# Substitutions in a nanobody designed against a Rhodococcus DUF427 protein

The starting design is a 120-residue nanobody that sits on a DUF427 domain-containing protein from Rhodococcus, mainly through its CDR2 loop.

Target: MSKALSHARKVQSVAPNGTVATEPNPRRIRAYFGGEVVADTTESIYVFEKDHLPAYYIPRTDVRNEFLRDSDTTSVCPRKGVATYRTIQVAGKTSVDALWTYPEPLADALDLSAYVSFYWDRVDAWFEEDEQVFVHPRDPYVRVDVLPSSRHVQIYVGDALVADTHRPKILFETGLPPRYYVPRIDVKHWLFTESTTTTACPYKGTASYVSMPSGPKDIAWFYPQTSATGIENHLSFYAERGARIVVDGKVLGV

Starting design: QVQLQESGGGLVQPGGSLRLSCAASGSIYGINRMGWYRQAPGKQREQVATIDERDHLKYADSVKGRFTISRDNAKNTVYLQMNSLKPEDTAVYYCNADVSVRQRVREDSWGQGTQVTVSS

Predicted structure:
């Protein structure tokens, strides 16, 4: 899971001990809390650490200090040093210890003292450019490719054939097995009811789900709006929840 | 439903060492913080050491320099290495985790506790 370290030789700066890498983030990053923009920057950096999701580090000068309150909280990162914290307070809303900084970097660490970083869920919303990002920062080394295909995809639940297409879209995501998206017109839609379940992905957006009334709950998902062009109006099925997915006559092993 | 399973407690002589483990299982989307608390007879539960999703570590002053918290994210497991143990470290040690079970839905879970006894 330390993908950044395998690519560290290109645009990255790497700590002398090899455990932390940074690289510039060319995207504009905004964070919102309490109806206010609390950070707005085009000069953030990604910080990569082994077995961790990437983090945005934002220049101190691009954070709205009028919303920040001092905190006595400290913590220690063995790779980056002592973290000191501040709280966000906007009107009547407070987010305690929402951001940190490393004012005195360790001798063998990268100097991050000009930056702050936020706990993702201690602000209300994050944007890359004008698109909202959910869950965590997008990893620039994760690729999400949606490719049109002429493979024959059949989906069974129990003995029932619920979807059958020769024109699936296949989604390839770095580090994950392919997912097969069936056009809605090729799905027996009357067998399913919409669910109130939603989930979010930083790369694909918010998924909605469908269930079978007397069968598996939330067995398929779709994205009503997505930046992953091509899977609009398509459903993908969970083999893990009882869908049997057959591609060109071969049952996928899940 | 997140379940926490502690192990590694026991009886040890002063100056000795123990290593506690806590593994989290169940529907886990992410782990925001894990750590150890302890409760001696007749006393309130106190924080011993915590580690968050960015490896920010906090230690109680009474254990700093003697105890080390660490984790293995692939196994959803946190460890507490306890060195130079003293009789005053005798307590039931509880694992605690602040876990996301899905986006923006958190669950605060506790283990059953493991006894650590330091006596000659």
């Amino acid at each position: 899971m330390s993908k950044a370290l395998s690519h560290a030789r290109k645009v990255q700066s790497v700590a002398p001990n090899g455990t932390v890498a940074t690289e510039p983030n060319p995207r504009r990053i905004r964070a919102y809390f309490g109806g206010e923009v609390v950070a707005d920057t085009t000069e953030s950096i990604y910080v990569f650490e082994k077995d961790h999701l990437p983090a945005y580090y934002i220049p101190r000068t691009d954070v709205r200090n009028e919303f920040l309150r001092d905190s006595d909280t400290t913590s220690v990162c063995p790779r980056k040093g002592v973290a000191t914290y501040r709280t966000i307070q906007v009107a009547g809303k407070t987010s305690v210890d929402a951001l940190w900084t490393y004012p005195e970097p360790l001798a063998d660490a990268l100097d991050l003292s000009a930056y702050v970083s936020f706990y993702w869920d201690r602000v209300d919303a994050w944007f890359e450019e004008d698109e909202q990002v959910f869950v965590h920062p997008r990893d620039p080394y994760v690729r999400v490719d949606v490719l049109p295909s002429s493979r024959h995809v059949q989906i069974y639940v129990g003995d029932a054939l619920v979807a059958d297409t020769h024109r699936p879209k296949i989604l390839f995501e770095t580090g994950l097995p392919p997912r097969y998206y069936v056009p809605r017109i090729d799905v027996k839609h009357w067998l399913f009811t919409e669910s109130t379940t939603t989930t979010a992905c930083p790369y694909k957006g918010t998924a909605s789900y469908v269930s079978m009334p007397s069968g598996p709950k939330d067995i398929a998902w779709f994205y009503p709006q997505t930046s992953a062009t091509g899977i609009e109006n398509h459903l993908s099925f969970y083999a893990e929840r009882g869908a049997r997915i057959v591609v060109d006559g071969k049952v996928l092993g899940v | 439903q997140v379940q926490l399973q502690e192990s590694g407690g026991g009886l040890v002589q002063p100056g000795g060492s123990l290593r506690l483990s806590c593994a989290a299982s169940g529907s886990i989307y992410g782990i925001n913080r894990m750590g150890w608390y302890r409760q001696a007879p007749g006393k309130q539960r106190e924080q011993v050491a915590t580690i968050d999703e960015r490896d920010h570590l906090k230690y109680a002053d009474s254990v700093k320099g003697r105890f080390t918290i660490s984790r293995d994210n692939a196994k959803n497991t946190v460890y507490l290495q306890m060195n130079s143990l003293k009789p005053e470290d005798t307590a039931v040690y509880y694992c605690n985790a602040d876990v996301s079970v899905r986006q923006r839905v958190r669950e605060d879970s506790w283990g059953q506790g493991t006894q650590v006894t330091v006596s000659s």

Both chains are numbered sequentially, without an antibody numbering scheme. The binder's His56 lies against target Ser75, Ala83, Trp100 and Tyr102 and hydrogen-bonds to Tyr85, Tyr102 and Tyr119. Beside it, binder Leu57 pairs its backbone with target Val76, while in CDR3 Arg106 forms a salt bridge with target Asp121.

Every structure and outcome here is computed, and none is measured in a laboratory. Each design is made from, and compared with, the best one so far, called the working design.

## 1. p.Asn32Arg and p.Arg54His

With p.Asn32Arg and p.Arg54His together, predicted affinity rises. In CDR1, Asn32 has no stable contact, whereas arginine forms a salt bridge with target Asp121. In CDR2, Arg54 hydrogen-bonds to the backbone of target Leu53 and Pro54 and touches Ala55 and Trp100; histidine instead lies against Trp100 and Tyr119. Either the charge pair or the ring packing could account for the gain, and both substitutions enter the working design.

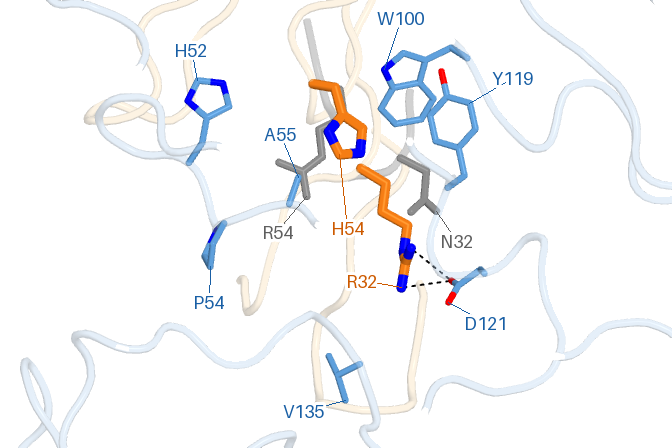
Substitutions p.Arg54His and p.Asn32Arg, with old side chains in gray, new ones in orange, and target residues, including Trp100, Tyr119 and Asp121, in blue. These views use one predicted model apiece and draw its polar contacts as dashes; a bond that most other predictions lack is treated as absent in the text.

## 2. p.Asp52Val

Predicted affinity falls sharply with p.Asp52Val, and no reliable binding arrangement emerges. The binder's Asp52 rests against target Tyr119 and hydrogen-bonds to it. A valine side chain cannot make that bond, which may explain the loss.

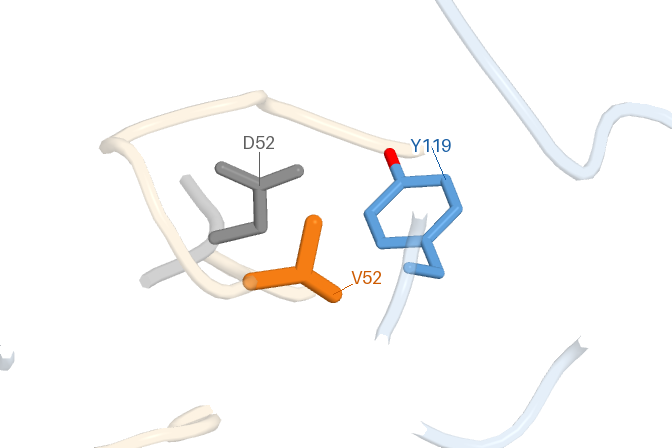
Substitution p.Asp52Val beside target Tyr119.

## 3. p.Gln103Leu

The CDR3 substitution p.Gln103Leu leaves predicted affinity essentially unchanged. Glutamine touches target Ala200, and leucine adds Val135, but binder Asp55 stops packing against target His52. The extra hydrophobic contact brings no net benefit, and Gln103 stays.

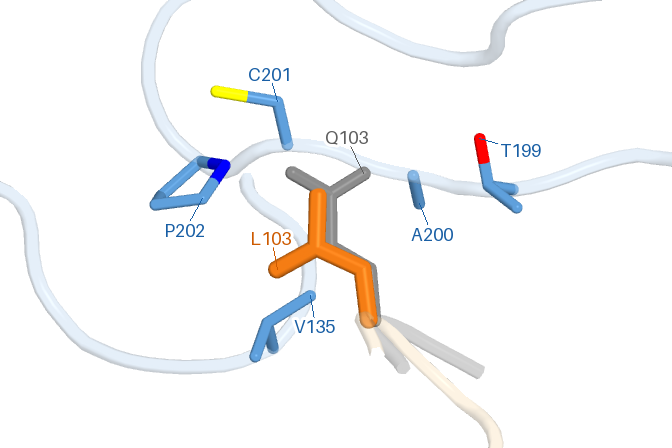
Substitution p.Gln103Leu near target Val135 and Ala200.

## 4. p.Tyr29Ile

With p.Tyr29Ile, predicted affinity holds about level. The CDR1 tyrosine leans on target Val135, whereas isoleucine finds no lasting partner and the binder shifts position. The ring's contact seems dispensable, but the substitution is not kept.

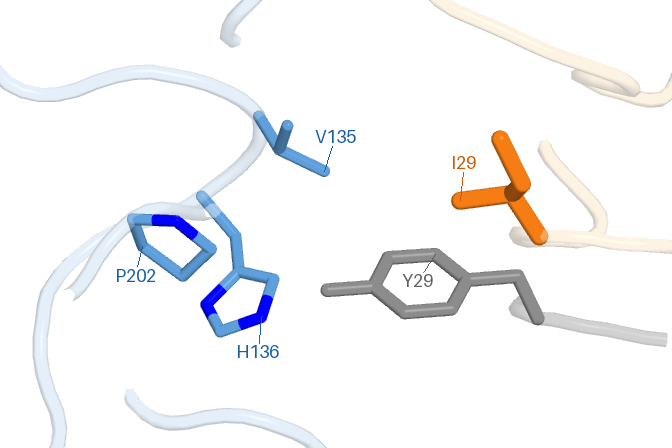
Substitution p.Tyr29Ile near target Val135, His136 and Pro202.

## 5. p.Asp52Thr and p.Arg104His

Combining p.Asp52Thr with p.Arg104His makes predicted affinity fall steeply, and the binder cannot be placed with confidence. Arg104 has no settled contact in the working design, so suspicion rests on Asp52 and its bond to target Tyr119. Threonine, like valine, is branched and uncharged and may be a poor stand-in, although the pair does not isolate it.

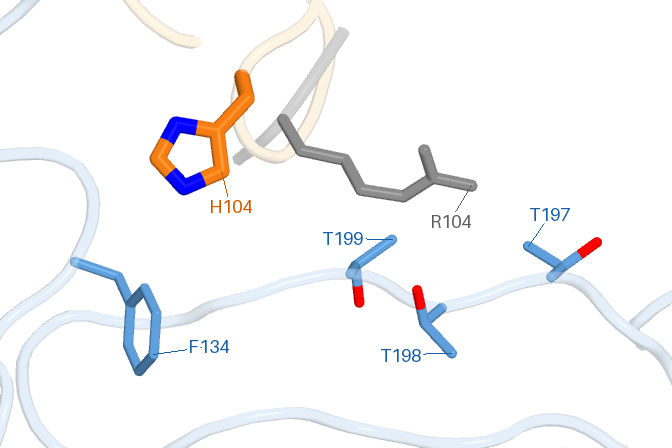
Substitution p.Arg104His, laid onto the earlier design's pose, near target Phe134, Thr197, Thr198 and Thr199.

## 6. p.Asp98Arg

The charge reversal p.Asp98Arg produces a large rise in predicted affinity. Neither side chain at this CDR3 position contacts the target consistently, so the effect appears indirect. Binder Arg32 gains a hydrogen bond to the backbone of target Val135, and binder Gln103 bonds to the backbone and side chain of target Trp120, while binder Tyr29 leaves Val135. Arginine may reshape CDR3 or better suit the acidic patch around target Asp121 and Asp124. This becomes the working design.

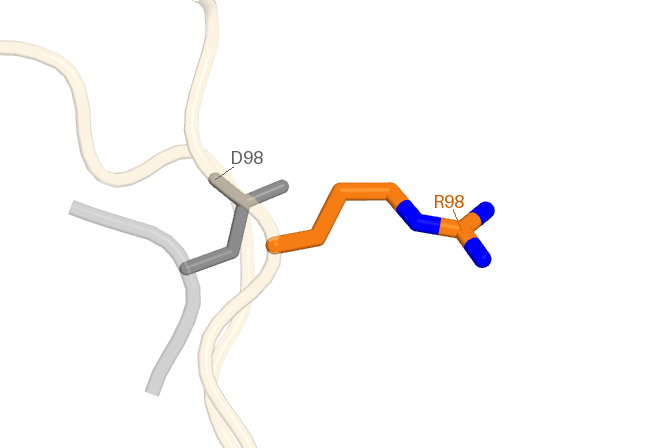
Substitution p.Asp98Arg, with no target residue close enough to be drawn.

## 7. p.Asp55Leu

Predicted affinity barely moves with p.Asp55Leu. The CDR2 aspartate hydrogen-bonds to target His52 and forms a salt bridge with Arg79, but also sits near the negative Glu49. Leucine trades all this for contact with target Cys77. Relief from repulsion and new packing may offset the lost bonds. Asp55 is retained.

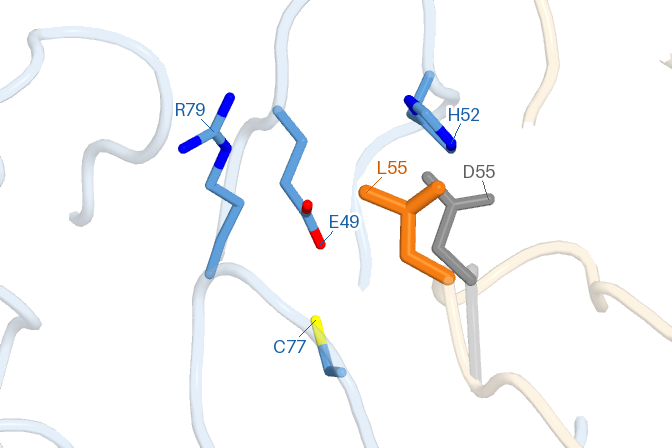
Substitution p.Asp55Leu among target Glu49, His52, Cys77 and Arg79.

## 8. p.Arg106Asn

The substitution p.Arg106Asn makes little difference to predicted affinity. Arginine forms a salt bridge with target Asp121 and bonds to its backbone, at the price of lying near the positive Arg122. Asparagine still hydrogen-bonds to Asp121, suggesting that a neutral polar partner suffices. The working design keeps Arg106.

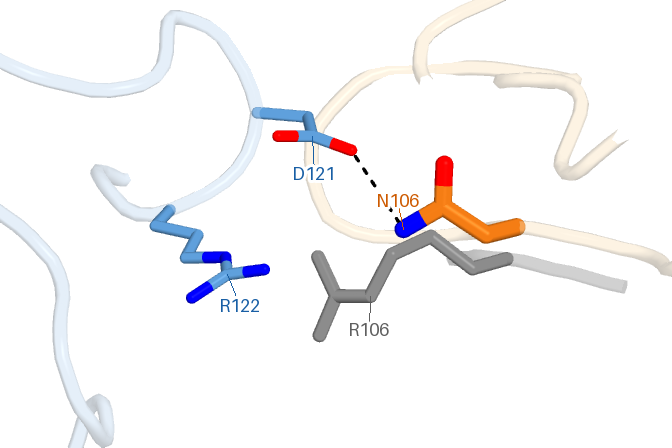
Substitution p.Arg106Asn beside target Asp121 and Arg122.

## 9. p.His54Leu

A large fall in predicted affinity follows p.His54Leu, with no dependable placement of the binder. Histidine lies against the rings of target Trp100 and Tyr119. Leucine lacks the flat, polar group that both histidine and the original arginine offer, so hydrophobicity alone seems insufficient here.

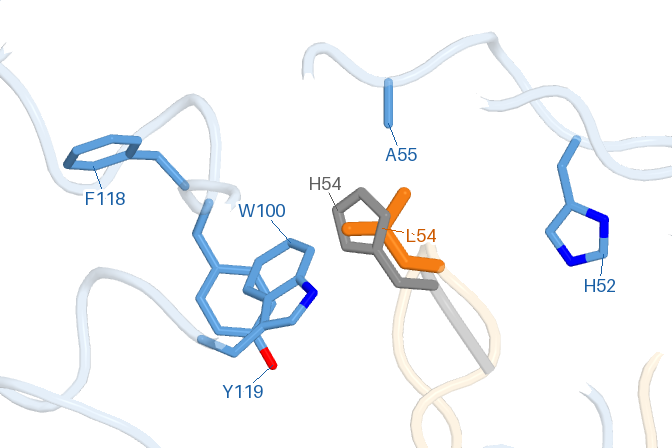
Substitution p.His54Leu near target Trp100, Phe118 and Tyr119.

## 10. p.Ser100Ala

With p.Ser100Ala, predicted affinity is much the same. The CDR3 serine hydrogen-bonds to target Asp121, which alanine only grazes. That bond apparently contributes little, though Ser100 remains in the working design.

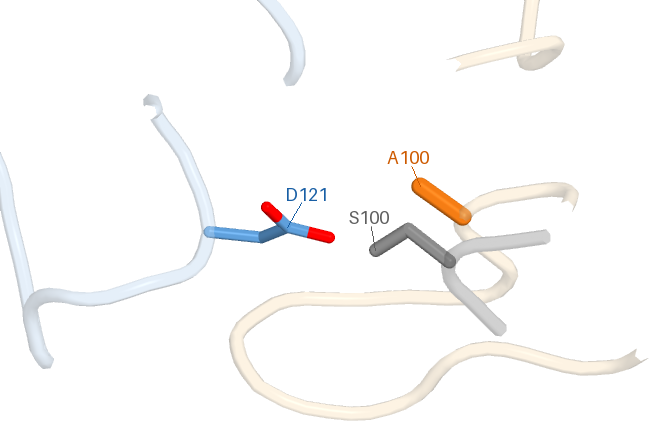
Substitution p.Ser100Ala beside target Asp121.

## 11. p.Gln103Glu

Predicted affinity falls with p.Gln103Glu. Gln103 now hydrogen-bonds to the side chain of target Trp120 and the backbones of Trp120 and Val123, and touches Asp124. Glutamate has nearly the same shape but lacks the amide donor, loses these bonds and brings a negative charge near Asp124, which plausibly explains the fall. Binder Arg104 also stops packing against target Arg122.

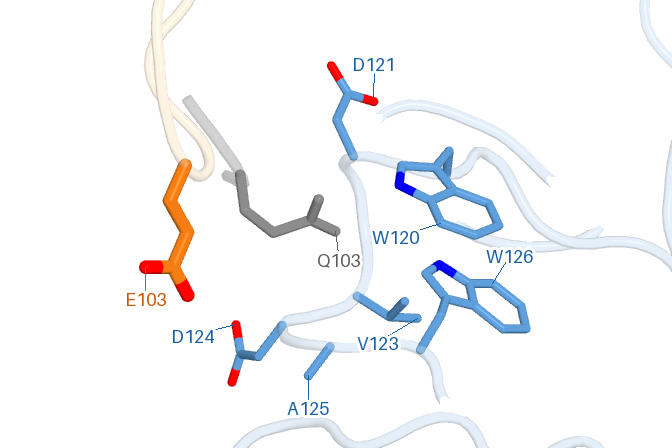
Substitution p.Gln103Glu near target Trp120, Val123 and Asp124.

## 12. p.Arg32Asn and p.His54Tyr

Together, p.Arg32Asn and p.His54Tyr cause predicted affinity to fall markedly. Arg32 lies against target Trp120 and bonds to the Val135 backbone, whereas the shorter asparagine merely brushes Asp121. Tyr54 keeps histidine's contacts with target Trp100 and Tyr119 and adds Ala55. In CDR3, Gln103 loses a bond to target Trp120, and Arg104 loses packing against target Arg122 and Val123. The contacts point toward the missing Arg32, but tyrosine's bulk could also contribute.

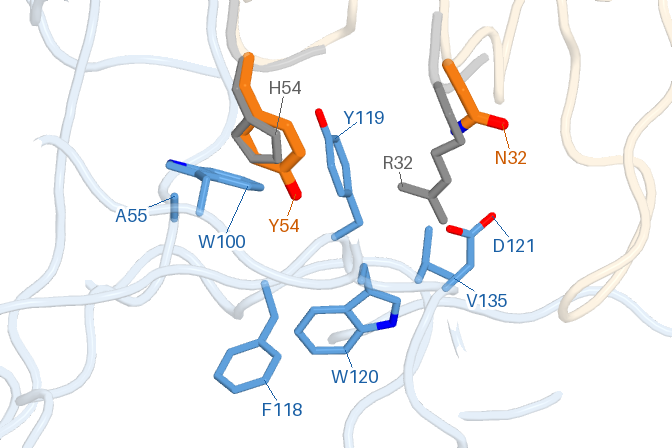
Substitutions p.His54Tyr and p.Arg32Asn, with target Trp100, Tyr119, Trp120, Asp121 and Val135.

## 13. p.Asp55His and p.Arg104Asn

For the pair p.Asp55His and p.Arg104Asn, predicted affinity falls. His55 gives up the salt bridge with target Arg79, bonds to Glu49 and touches His52, Cys77 and Pro78. Arg104, which now lies along target Phe33, Arg122 and Val123 and forms a salt bridge with Asp124, is replaced by a residue that makes only hydrogen bonds, to Asp124 and the Asp121 backbone. The binder's framework residues Arg71 and Asn73 also lose their bonds to target His52 and Asp51. Because position 55 tolerates leucine, losing Arg104 is the likelier cause, though this is not tested alone.

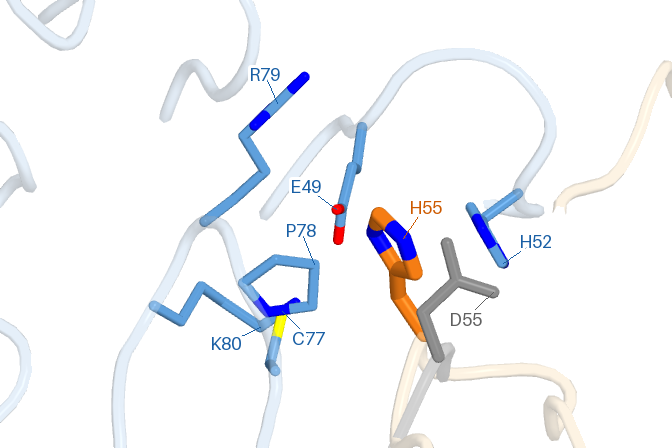
Substitution p.Asp55His among target Glu49, His52, Cys77, Pro78 and Arg79.

## 14. p.Ser100Pro

Introducing p.Ser100Pro makes predicted affinity fall. The hydrogen bond to target Asp121 disappears, but alanine loses it without evident cost. More telling is that binder Gln103 loses its bonds to target Trp120 and Val123, suggesting that proline's constrained backbone distorts CDR3.

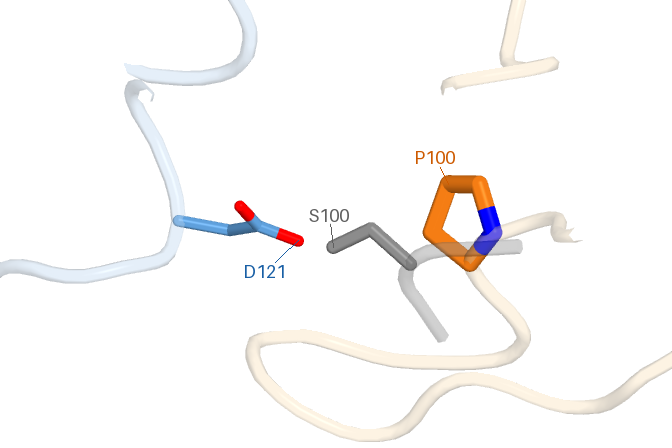
Substitution p.Ser100Pro beside target Asp121.

## 15. p.Gly30His

Predicted affinity rises with p.Gly30His. Glycine makes no persistent contact, while the histidine ring rests on target Val135. CDR1 thus regains packing against the hydrophobic residue that its Tyr29 once touched, a likely source of the gain. His30 joins the working design.

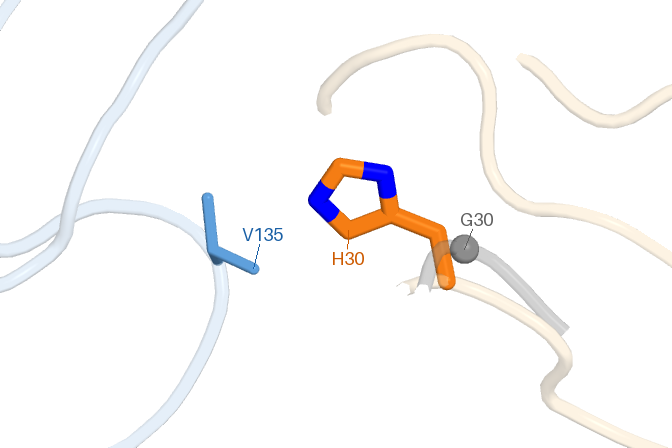
Substitution p.Gly30His beside target Val135.

## 16. p.Glu53Thr and p.Arg106Val

With p.Glu53Thr and p.Arg106Val, predicted affinity falls a long way. Either residue at binder position 53 only skims target His52, but Val106 abandons target Asp121, which both arginine and asparagine engage. The binder shifts: its His30 picks up target Leu53, its Ser100 releases Asp121, and its Gln103 loses the bonds to the Trp120 and Val123 backbones. Loss of a polar residue at 106 is a plausible cause, but Thr53 cannot be excluded.

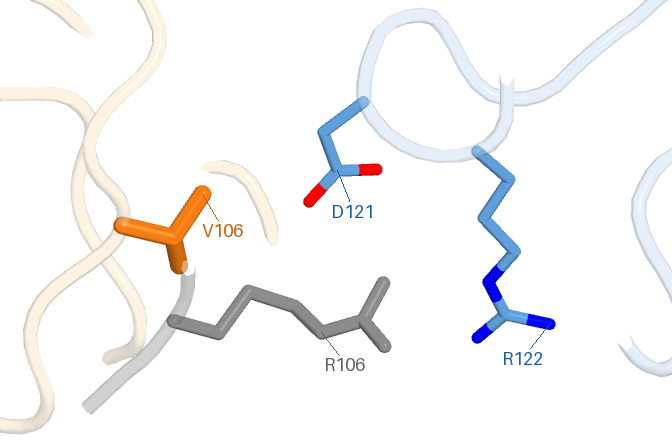
Substitution p.Arg106Val near target Asp121 and Arg122.

## The final design and what the target favors

Design 15 is the best overall. It carries p.Gly30His, p.Asn32Arg, p.Arg54His and p.Asp98Arg, and its predicted affinity is far above that of the start, with a confidently modelled interface.

Final design: QVQLQESGGGLVQPGGSLRLSCAASGSIYHIRRMGWYRQAPGKQREQVATIDEHDHLKYADSVKGRFTISRDNAKNTVYLQMNSLKPEDTAVYYCNARVSVRQRVREDSWGQGTQVTVSS

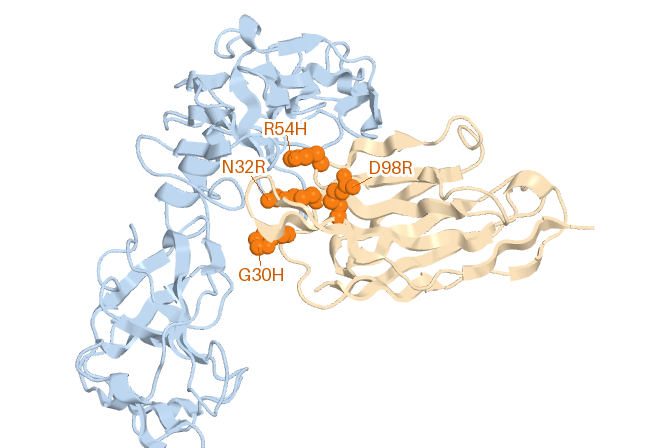
The whole final complex, with the target in pale blue, the binder in pale orange and side chains that differ from the start as orange spheres.

The predictions favor a binder that holds two neighboring patches. On the aromatic patch around target Trp100 and Tyr119, CDR2 does best with aspartate at 52 for hydrogen bonding and a compact, polar histidine ring at 54. Binder His56 and Leu57 also make extensive contacts, but are never varied.

Along target Trp120 to Asp124, the predictions favor hydrogen-bond donors and positive charge: arginine at binder positions 32 and 104, though neither is tested alone, glutamine at 103, and arginine or asparagine at 106. Arg98 appears to support these contacts indirectly, and His30 covers target Val135. Binder position 55 accepts leucine and position 100 accepts alanine, without predicted gain.

The predictions argue against valine at binder position 52, leucine at 54, proline at 100 and negative charge at 98 or 103. Less certainly, they also disfavor threonine at 52, shorter replacements for Arg32 or Arg104, and a nonpolar residue at 106.